Nanobody mutations against an HTH AraC/XylS-type domain protein

A phenylalanine near the end of a helix stood at the centre of the modelled site on this target, an HTH araC/xylS-type domain-containing protein from Hyphomicrobiales. The binder was a 121-residue nanobody, numbered sequentially along its chain rather than by an antibody scheme. All structures, and every call on whether a mutation helped, hurt or left binding alone, came from computation rather than measurement.

Target sequence: MSLRSFTRHFKKKTGTTFTQRLLNHRLAAAQRLLETSSCSIEQVADLAGFGSTVSLRQHFTRAFSISPASYRRQFKSSPISEAA

Starting nanobody: QVQLVESGGGLVQAGGSLRLSCAASGFTTNVWRMEWYRQAPGKEREGLAWISSSGHGTRYADSVKGRFTISRDNAKNTVYLQMNSLKPEDTAVYYCNVRRFISDSTVKNYWGQGTQVTVSA

Structure prediction before any mutation:
Amino acid sequence: MSLRSFTRHFKKKTGTTFTQRLLNHRLAAAQRLLETSSCSIEQVADLAGFGSTVSLRQHFTRAFSISPASYRRQFKSSPISEAA
Amino acid sequence: QVQLVESGGGLVQAGGSLRLSCAASGFTTNVWRMEWYRQAPGKEREGLAWISSSGHGTRYADSVKGRFTISRDNAKNTVYLQMNSLKPEDTAVYYCNVRRFISDSTVKNYWGQGTQVTVSA
């Protein structure tokens, strides 16, 4: 079975491609690292499986409309106090 | 339209437990942070807990740490506050707040209408 044939079959059964599912897992891993660790953005890219900070930034910003650095900043506030 | 609906409040005896829910609808992305607040009559509103978009980051106010647990189910767009070992001083209206990240520079806040929790001695 070719990669293209596998991808079509997988999409038909799951509603998304294998490649897209892998990307989603990598994005989720990046989110967790940004939320719960002090790893540098370079370390986040490596540990989440993006291979580079450019790749992480491109995919992350496309998916979430916010950069990895800004994302982390939104979750480091202490104490719990902000209201609009 | 974004809507937040709190539920699970009520009357409970000291030492008891309650679980509050905040159901969120109308969001088109999963990039939002959820916080629980409470306000007792004559007091300032107090932040209690927050949970990150993935559910893995949490933070608690000292007054509730060890007794309250925040969690979320992203498939249901719902956030929970499990409140154990309740004390009369926990009596308040409890509110959920959602921070939705639109862009690096734009954040919107949404509030529920609140649910009453009353803890009797």

That phenylalanine, the target's F75, was initially surrounded by the binder's R33, W50, S52 and F101. On one side, the binder's CDR2 loop hydrogen-bonded to target E35. On the other, CDR3 lay against target I66, S67, S70 and Q74, while V31 of CDR1 rested on target F64 and Y71. Each variant was made from the working design, the best one up to that point, and compared with it.

The binder bearing I102R was predicted to stick to the target less well than the working design. I102, in CDR3, had only grazed target S65, and with arginine there the binder could not be placed reliably. So faint an original contact did little to explain the loss.

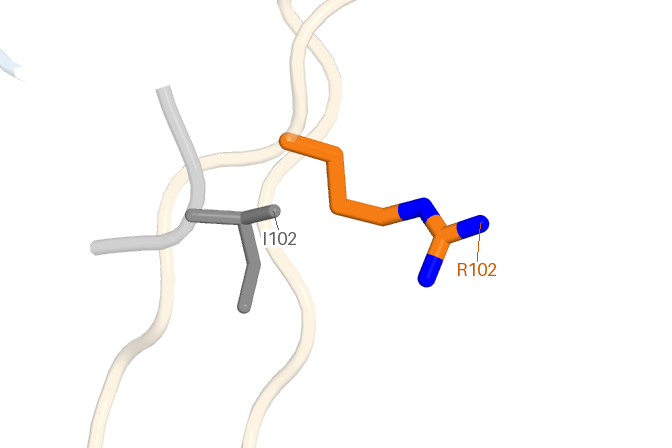
I102R with the variant laid onto the earlier pose, the old side chain in gray and the new in orange; target residues, blue in these close-ups, are too distant to be drawn here. Each close-up shows one of several predicted models, with close polar atoms joined by dashes; the text follows the consensus of the predictions, so the two can differ.

Following D104P, the complex showed impaired binding in the prediction. D104, also in CDR3, had packed against target I66 and S70 and hydrogen-bonded to the side chains of S67 and S70 and the backbone of S67. Proline cannot make those side-chain bonds and restricts the loop, either of which could explain why no dependable pose emerged.

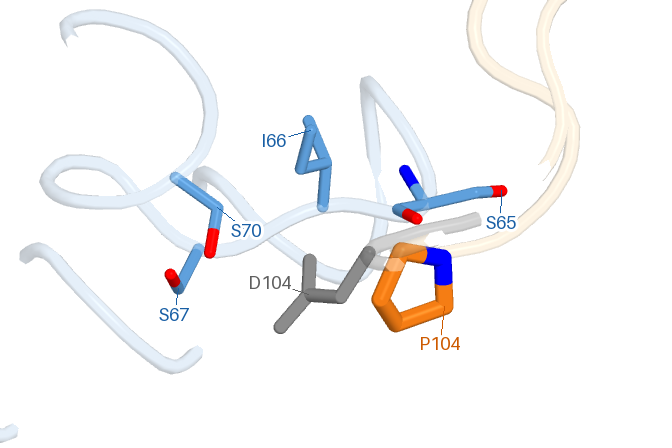
D104P beside target S65, I66, S67 and S70.

With S52T, the modelled complex stayed about as strong as before. Threonine kept the hydroxyl at this CDR2 position and, like serine, hydrogen-bonded to target E35 and packed against E35 and F75. The extra methyl group apparently fitted without adding anything.

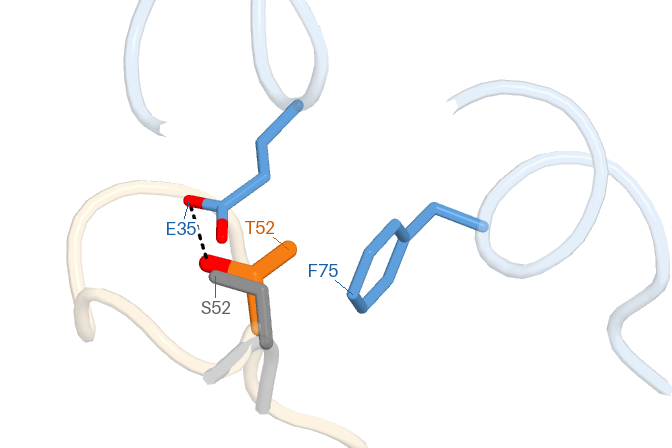
S52T beside target E35 and F75.

For D104S, the computed verdict was weaker binding, and the binder's position became uncertain. Serine is polar, but shorter than aspartate and uncharged. Together with the proline result, this suggested that the design at this stage relied on the carboxylate to engage target S67 and S70.

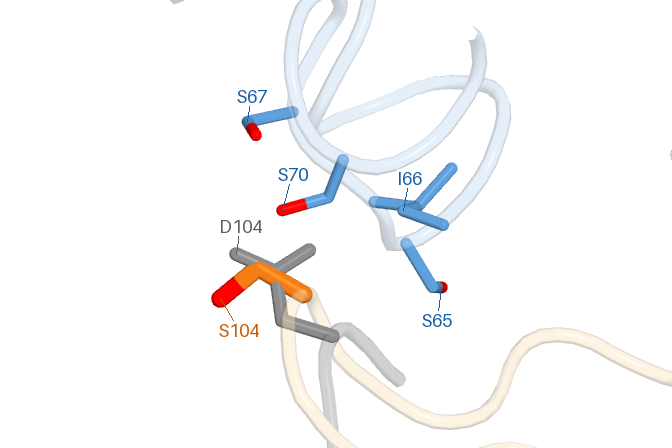
D104S beside target S65, I66, S67 and S70.

In comparison to the working design, the binder carrying S52G showed a predicted gain in affinity. Glycine gave up the serine's hydrogen bond to target E35 and only brushed E35, Y71 and F75. However, the binder's R33 and W50 gained hydrogen bonds to the backbone of F75, W50 shifted from target I80 to P79, and F101 came off F75. Removing the side chain may have let the binder settle more favorably around the helix end. S52G was carried forward.

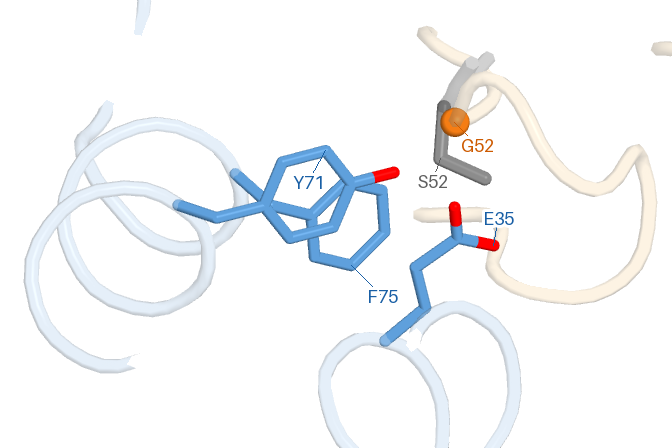
S52G beside target E35, Y71 and F75.

The binder bearing V31I+G52H+S53Y+S54R was expected to hold the target less well, and it had no well-defined pose. V31 had rested on target F64 and Y71, the backbone of S53 had bonded to E35 and Y71, and S54 had bonded to E35 while lying against Q31 and R32. Three large side chains probably crowded this close-fitting CDR2 turn, although no single mutation could be blamed.

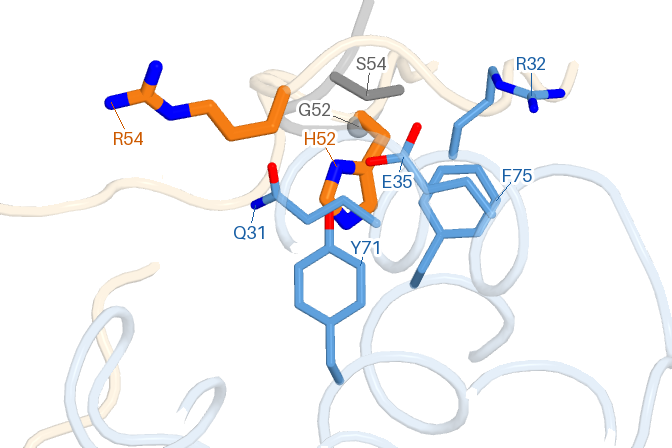
S54R and G52H with target Q31, R32, E35, Y71 and F75, the variant laid onto the earlier pose.

Following F101Y, computed binding was essentially unchanged. Tyrosine at this CDR3 position lay against target I66, Y71 and Q74, just as phenylalanine had. The ring seemed to do the work, with the added hydroxyl finding no partner on the target.

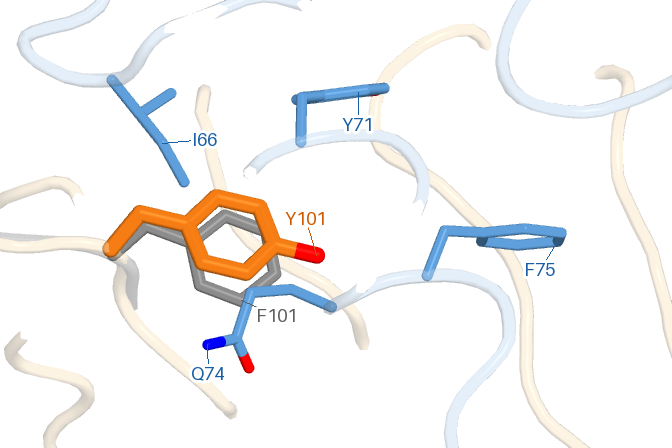
F101Y beside target I66, Y71, Q74 and F75.

Owing to G47L+G52I+S53A+S103V, the predicted complex weakened greatly, and no reliable arrangement was found. Framework G47 had been in light contact with target I80, and CDR3 S103 with S65 and I66. S53 had bonded through its backbone, which alanine could in principle still do. A branched isoleucine in the space freed at position 52 was a plausible cause, but it was not tested alone.

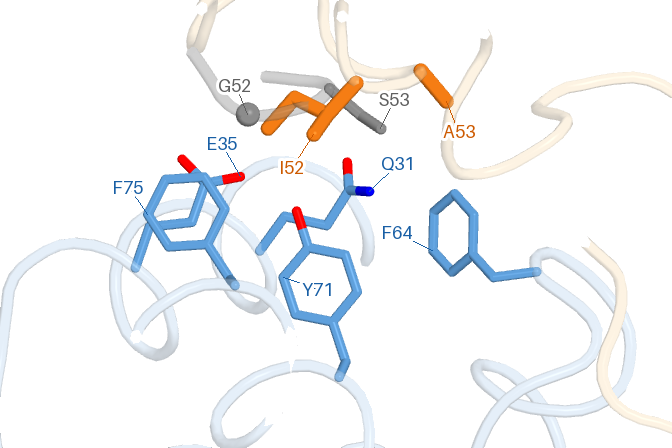
S53A and G52I with target Q31, E35, F64, Y71 and F75.

The computed verdict on S54Q was that binding worsened. Serine had held target E35 through both its side chain and its backbone. The longer glutamine lost that grip, instead packing on target A28 and Q31 and hydrogen-bonding to Q31. The binder's S53 also bonded to Q31 but lost its backbone bond to Y71, while D104 gained a backbone bond to Q74. The new contacts apparently did not make up for the loss of a short donor suited to the E35 carboxylate.

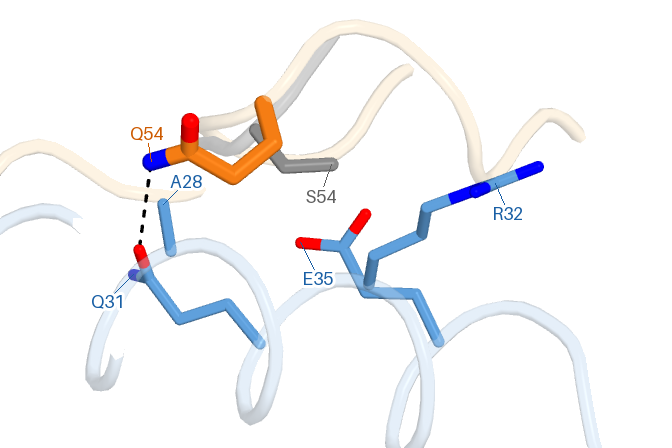
S54Q beside target A28, Q31, R32 and E35.

Compared with the working design, the binder carrying S53M+S54R+R99Y+D104N showed a large predicted loss of affinity and could not be positioned with confidence. The mutations altered both serines facing target E35, removed the charge of D104 beside S67 and S70, and replaced a CDR3 arginine that skimmed P79. Positions 54 and 104 had each been sensitive alone, so the damage may have had several sources.

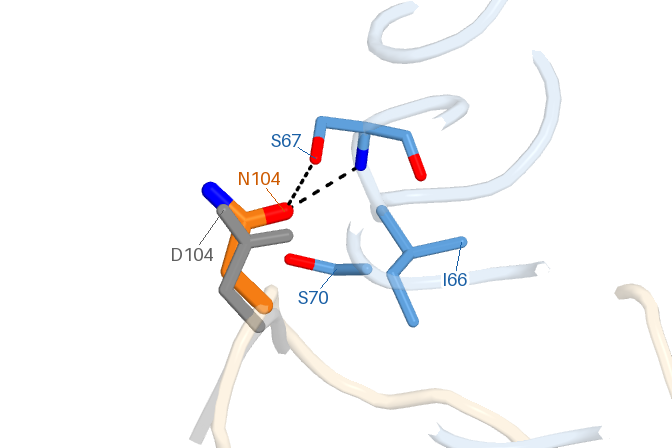
D104N beside target I66, S67 and S70.

The binder bearing V31L+S53A+G55R+V107L was predicted to stick far less well, with its placement unresolved. V31 had packed on target F64 and Y71, and V107 of CDR3 on Q74, while S53 and G55 had lain beside E35. Arginine might seem a natural partner for that glutamate, but replacing a glycine can strain a turn, and the leucines might have fitted poorly. These effects could not be separated.

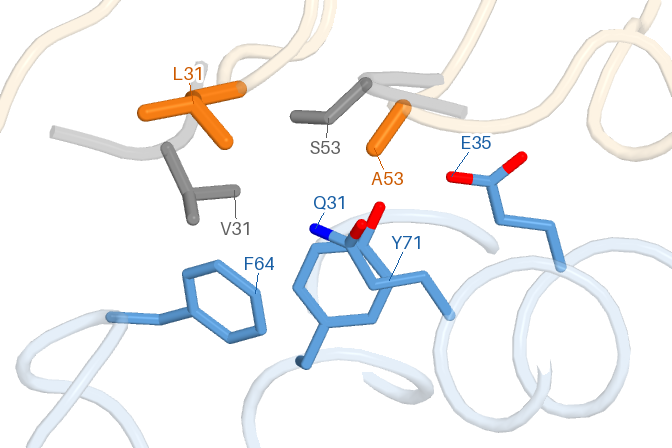
V31L and S53A with target Q31, E35, F64 and Y71, the variant laid onto the earlier pose.

Following R99F, the modelled complex showed impaired binding. Arginine had made only glancing contact with target P79, and phenylalanine made no lasting contact at all. Elsewhere, the binder's R33 lost its hydrogen bonds to the backbone of target F75 and S77, and W50 lost its bond to the F75 backbone. Renewed packing of W50 on I80 and D104 on I66 did not compensate, suggesting that R99 indirectly supported the polar contacts at the helix end.

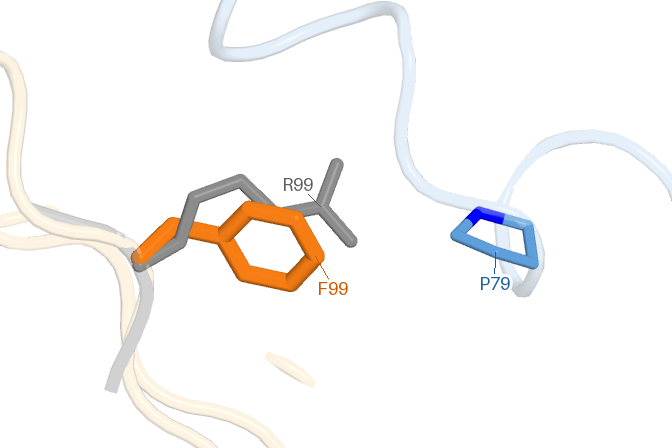
R99F beside target P79.

With S103T, predicted binding held roughly level. Threonine, like serine, lay at the very edge of target S65 and I66. The binder's Y37 gained a hydrogen bond to the backbone of target I80 while D104 lost its bond to S70, perhaps an even trade.

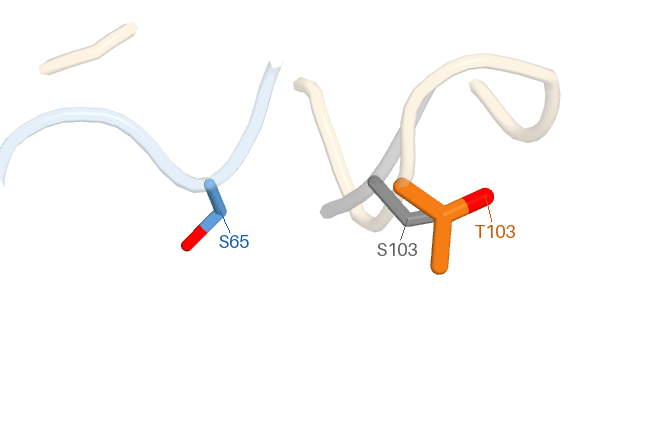
S103T beside target S65.

For G47N, the computed verdict was greatly improved binding. Where glycine had scarcely reached target I80, asparagine packed against P79. The binder's Y37 now packed on I80 and bonded to its backbone, and R99 bonded to target S77, while R59 left K76 and D104 lost a bond to S67. The Y37 bond had also appeared with S103T without any net benefit, so the gain more likely came from the broader hold on the target's loop from S77 to I80. G47N joined S52G in the working design.

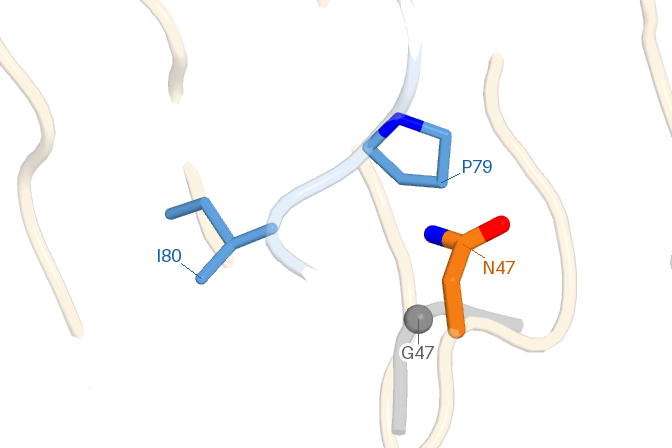
G47N beside target P79 and I80.

In comparison to the working design, the binder carrying F101I showed a large loss of predicted affinity. Phenylalanine had spanned target I66, Y71 and Q74, whereas isoleucine reached only I66, and the binder's D104 also stopped packing on S70. Being hydrophobic was apparently not enough here: the shorter, branched side chain fell short of the helix.

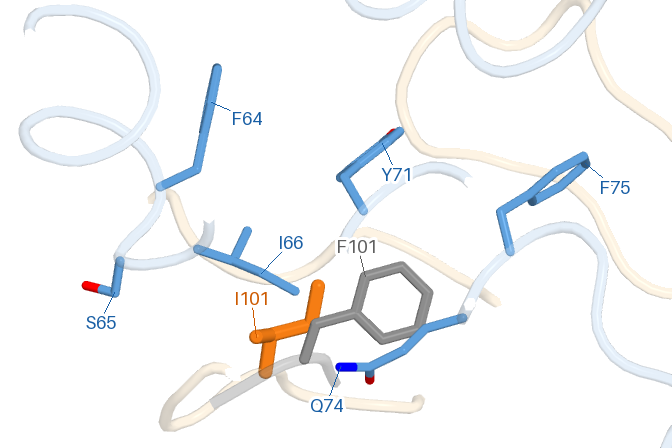
F101I with target F64, S65, I66, Y71, Q74 and F75.

The binder bearing N30D+E46H+F101M+I102R was predicted to stick better than the working design. Neither D30 in CDR1 nor H46 in the framework touched the target consistently, although N30 had brushed S65. M101 gave up target I66 but kept Y71 and Q74 and added F75, consistent with a long, flexible side chain reaching where isoleucine could not. R102 hydrogen-bonded to Q74 through its backbone, and D104 lost its remaining contacts with S67 and S70. I102R had been unfavorable alone in the starting design, so its effect may have depended on context, or the other mutations may have outweighed it. None could be credited individually, and all four were kept.

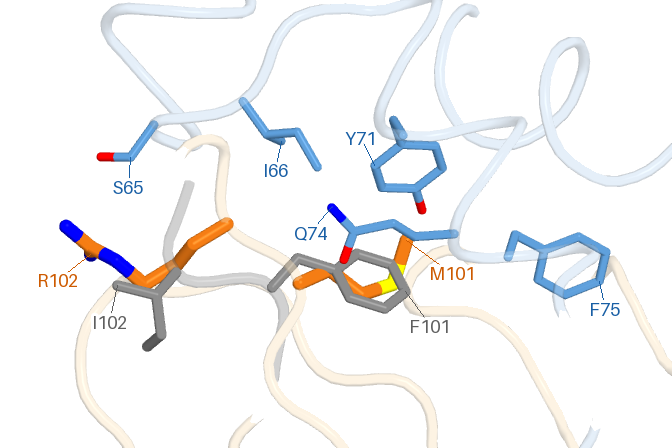
F101M and I102R with target S65, I66, Y71, Q74 and F75.

That variant was the best overall. It carried N30D+E46H+G47N+S52G+F101M+I102R, had a confidently modelled interface, and was predicted to bind far better than the starting nanobody.

Final nanobody: QVQLVESGGGLVQAGGSLRLSCAASGFTTDVWRMEWYRQAPGKERHNLAWIGSSGHGTRYADSVKGRFTISRDNAKNTVYLQMNSLKPEDTAVYYCNVRRMRSDSTVKNYWGQGTQVTVSA

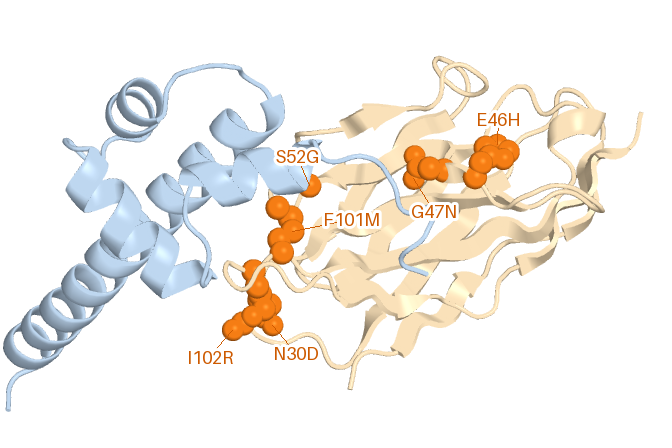
The whole final complex, with the target in pale blue, the binder in pale orange and the side chains that differ from the start as orange spheres.

Overall, the predictions favored a binder that enclosed target F75 and held the loop beyond it. The binder's R33 and W50 packed on F75 and donated hydrogen bonds to the exposed backbone there, with R99 bonding to target S77 and S78. Framework N47 and Y37, joined by N109 and W111, covered target P79 and I80. Facing target E35, the predictions favored a compact CDR2, with glycine at 52 and serine at 54. Binder position 101 needed enough reach to lie on target Y71 and Q74, as phenylalanine, tyrosine and, in combination, methionine did, and V31 remained on target F64 and Y71 in the final model.

The predictions disfavored isoleucine at binder position 101, glutamine at 54, phenylalanine at 99 and combinations that added bulk to positions 52 to 55. Replacing D104 was also unfavorable while it held target S67 and S70, although the final design did without those contacts.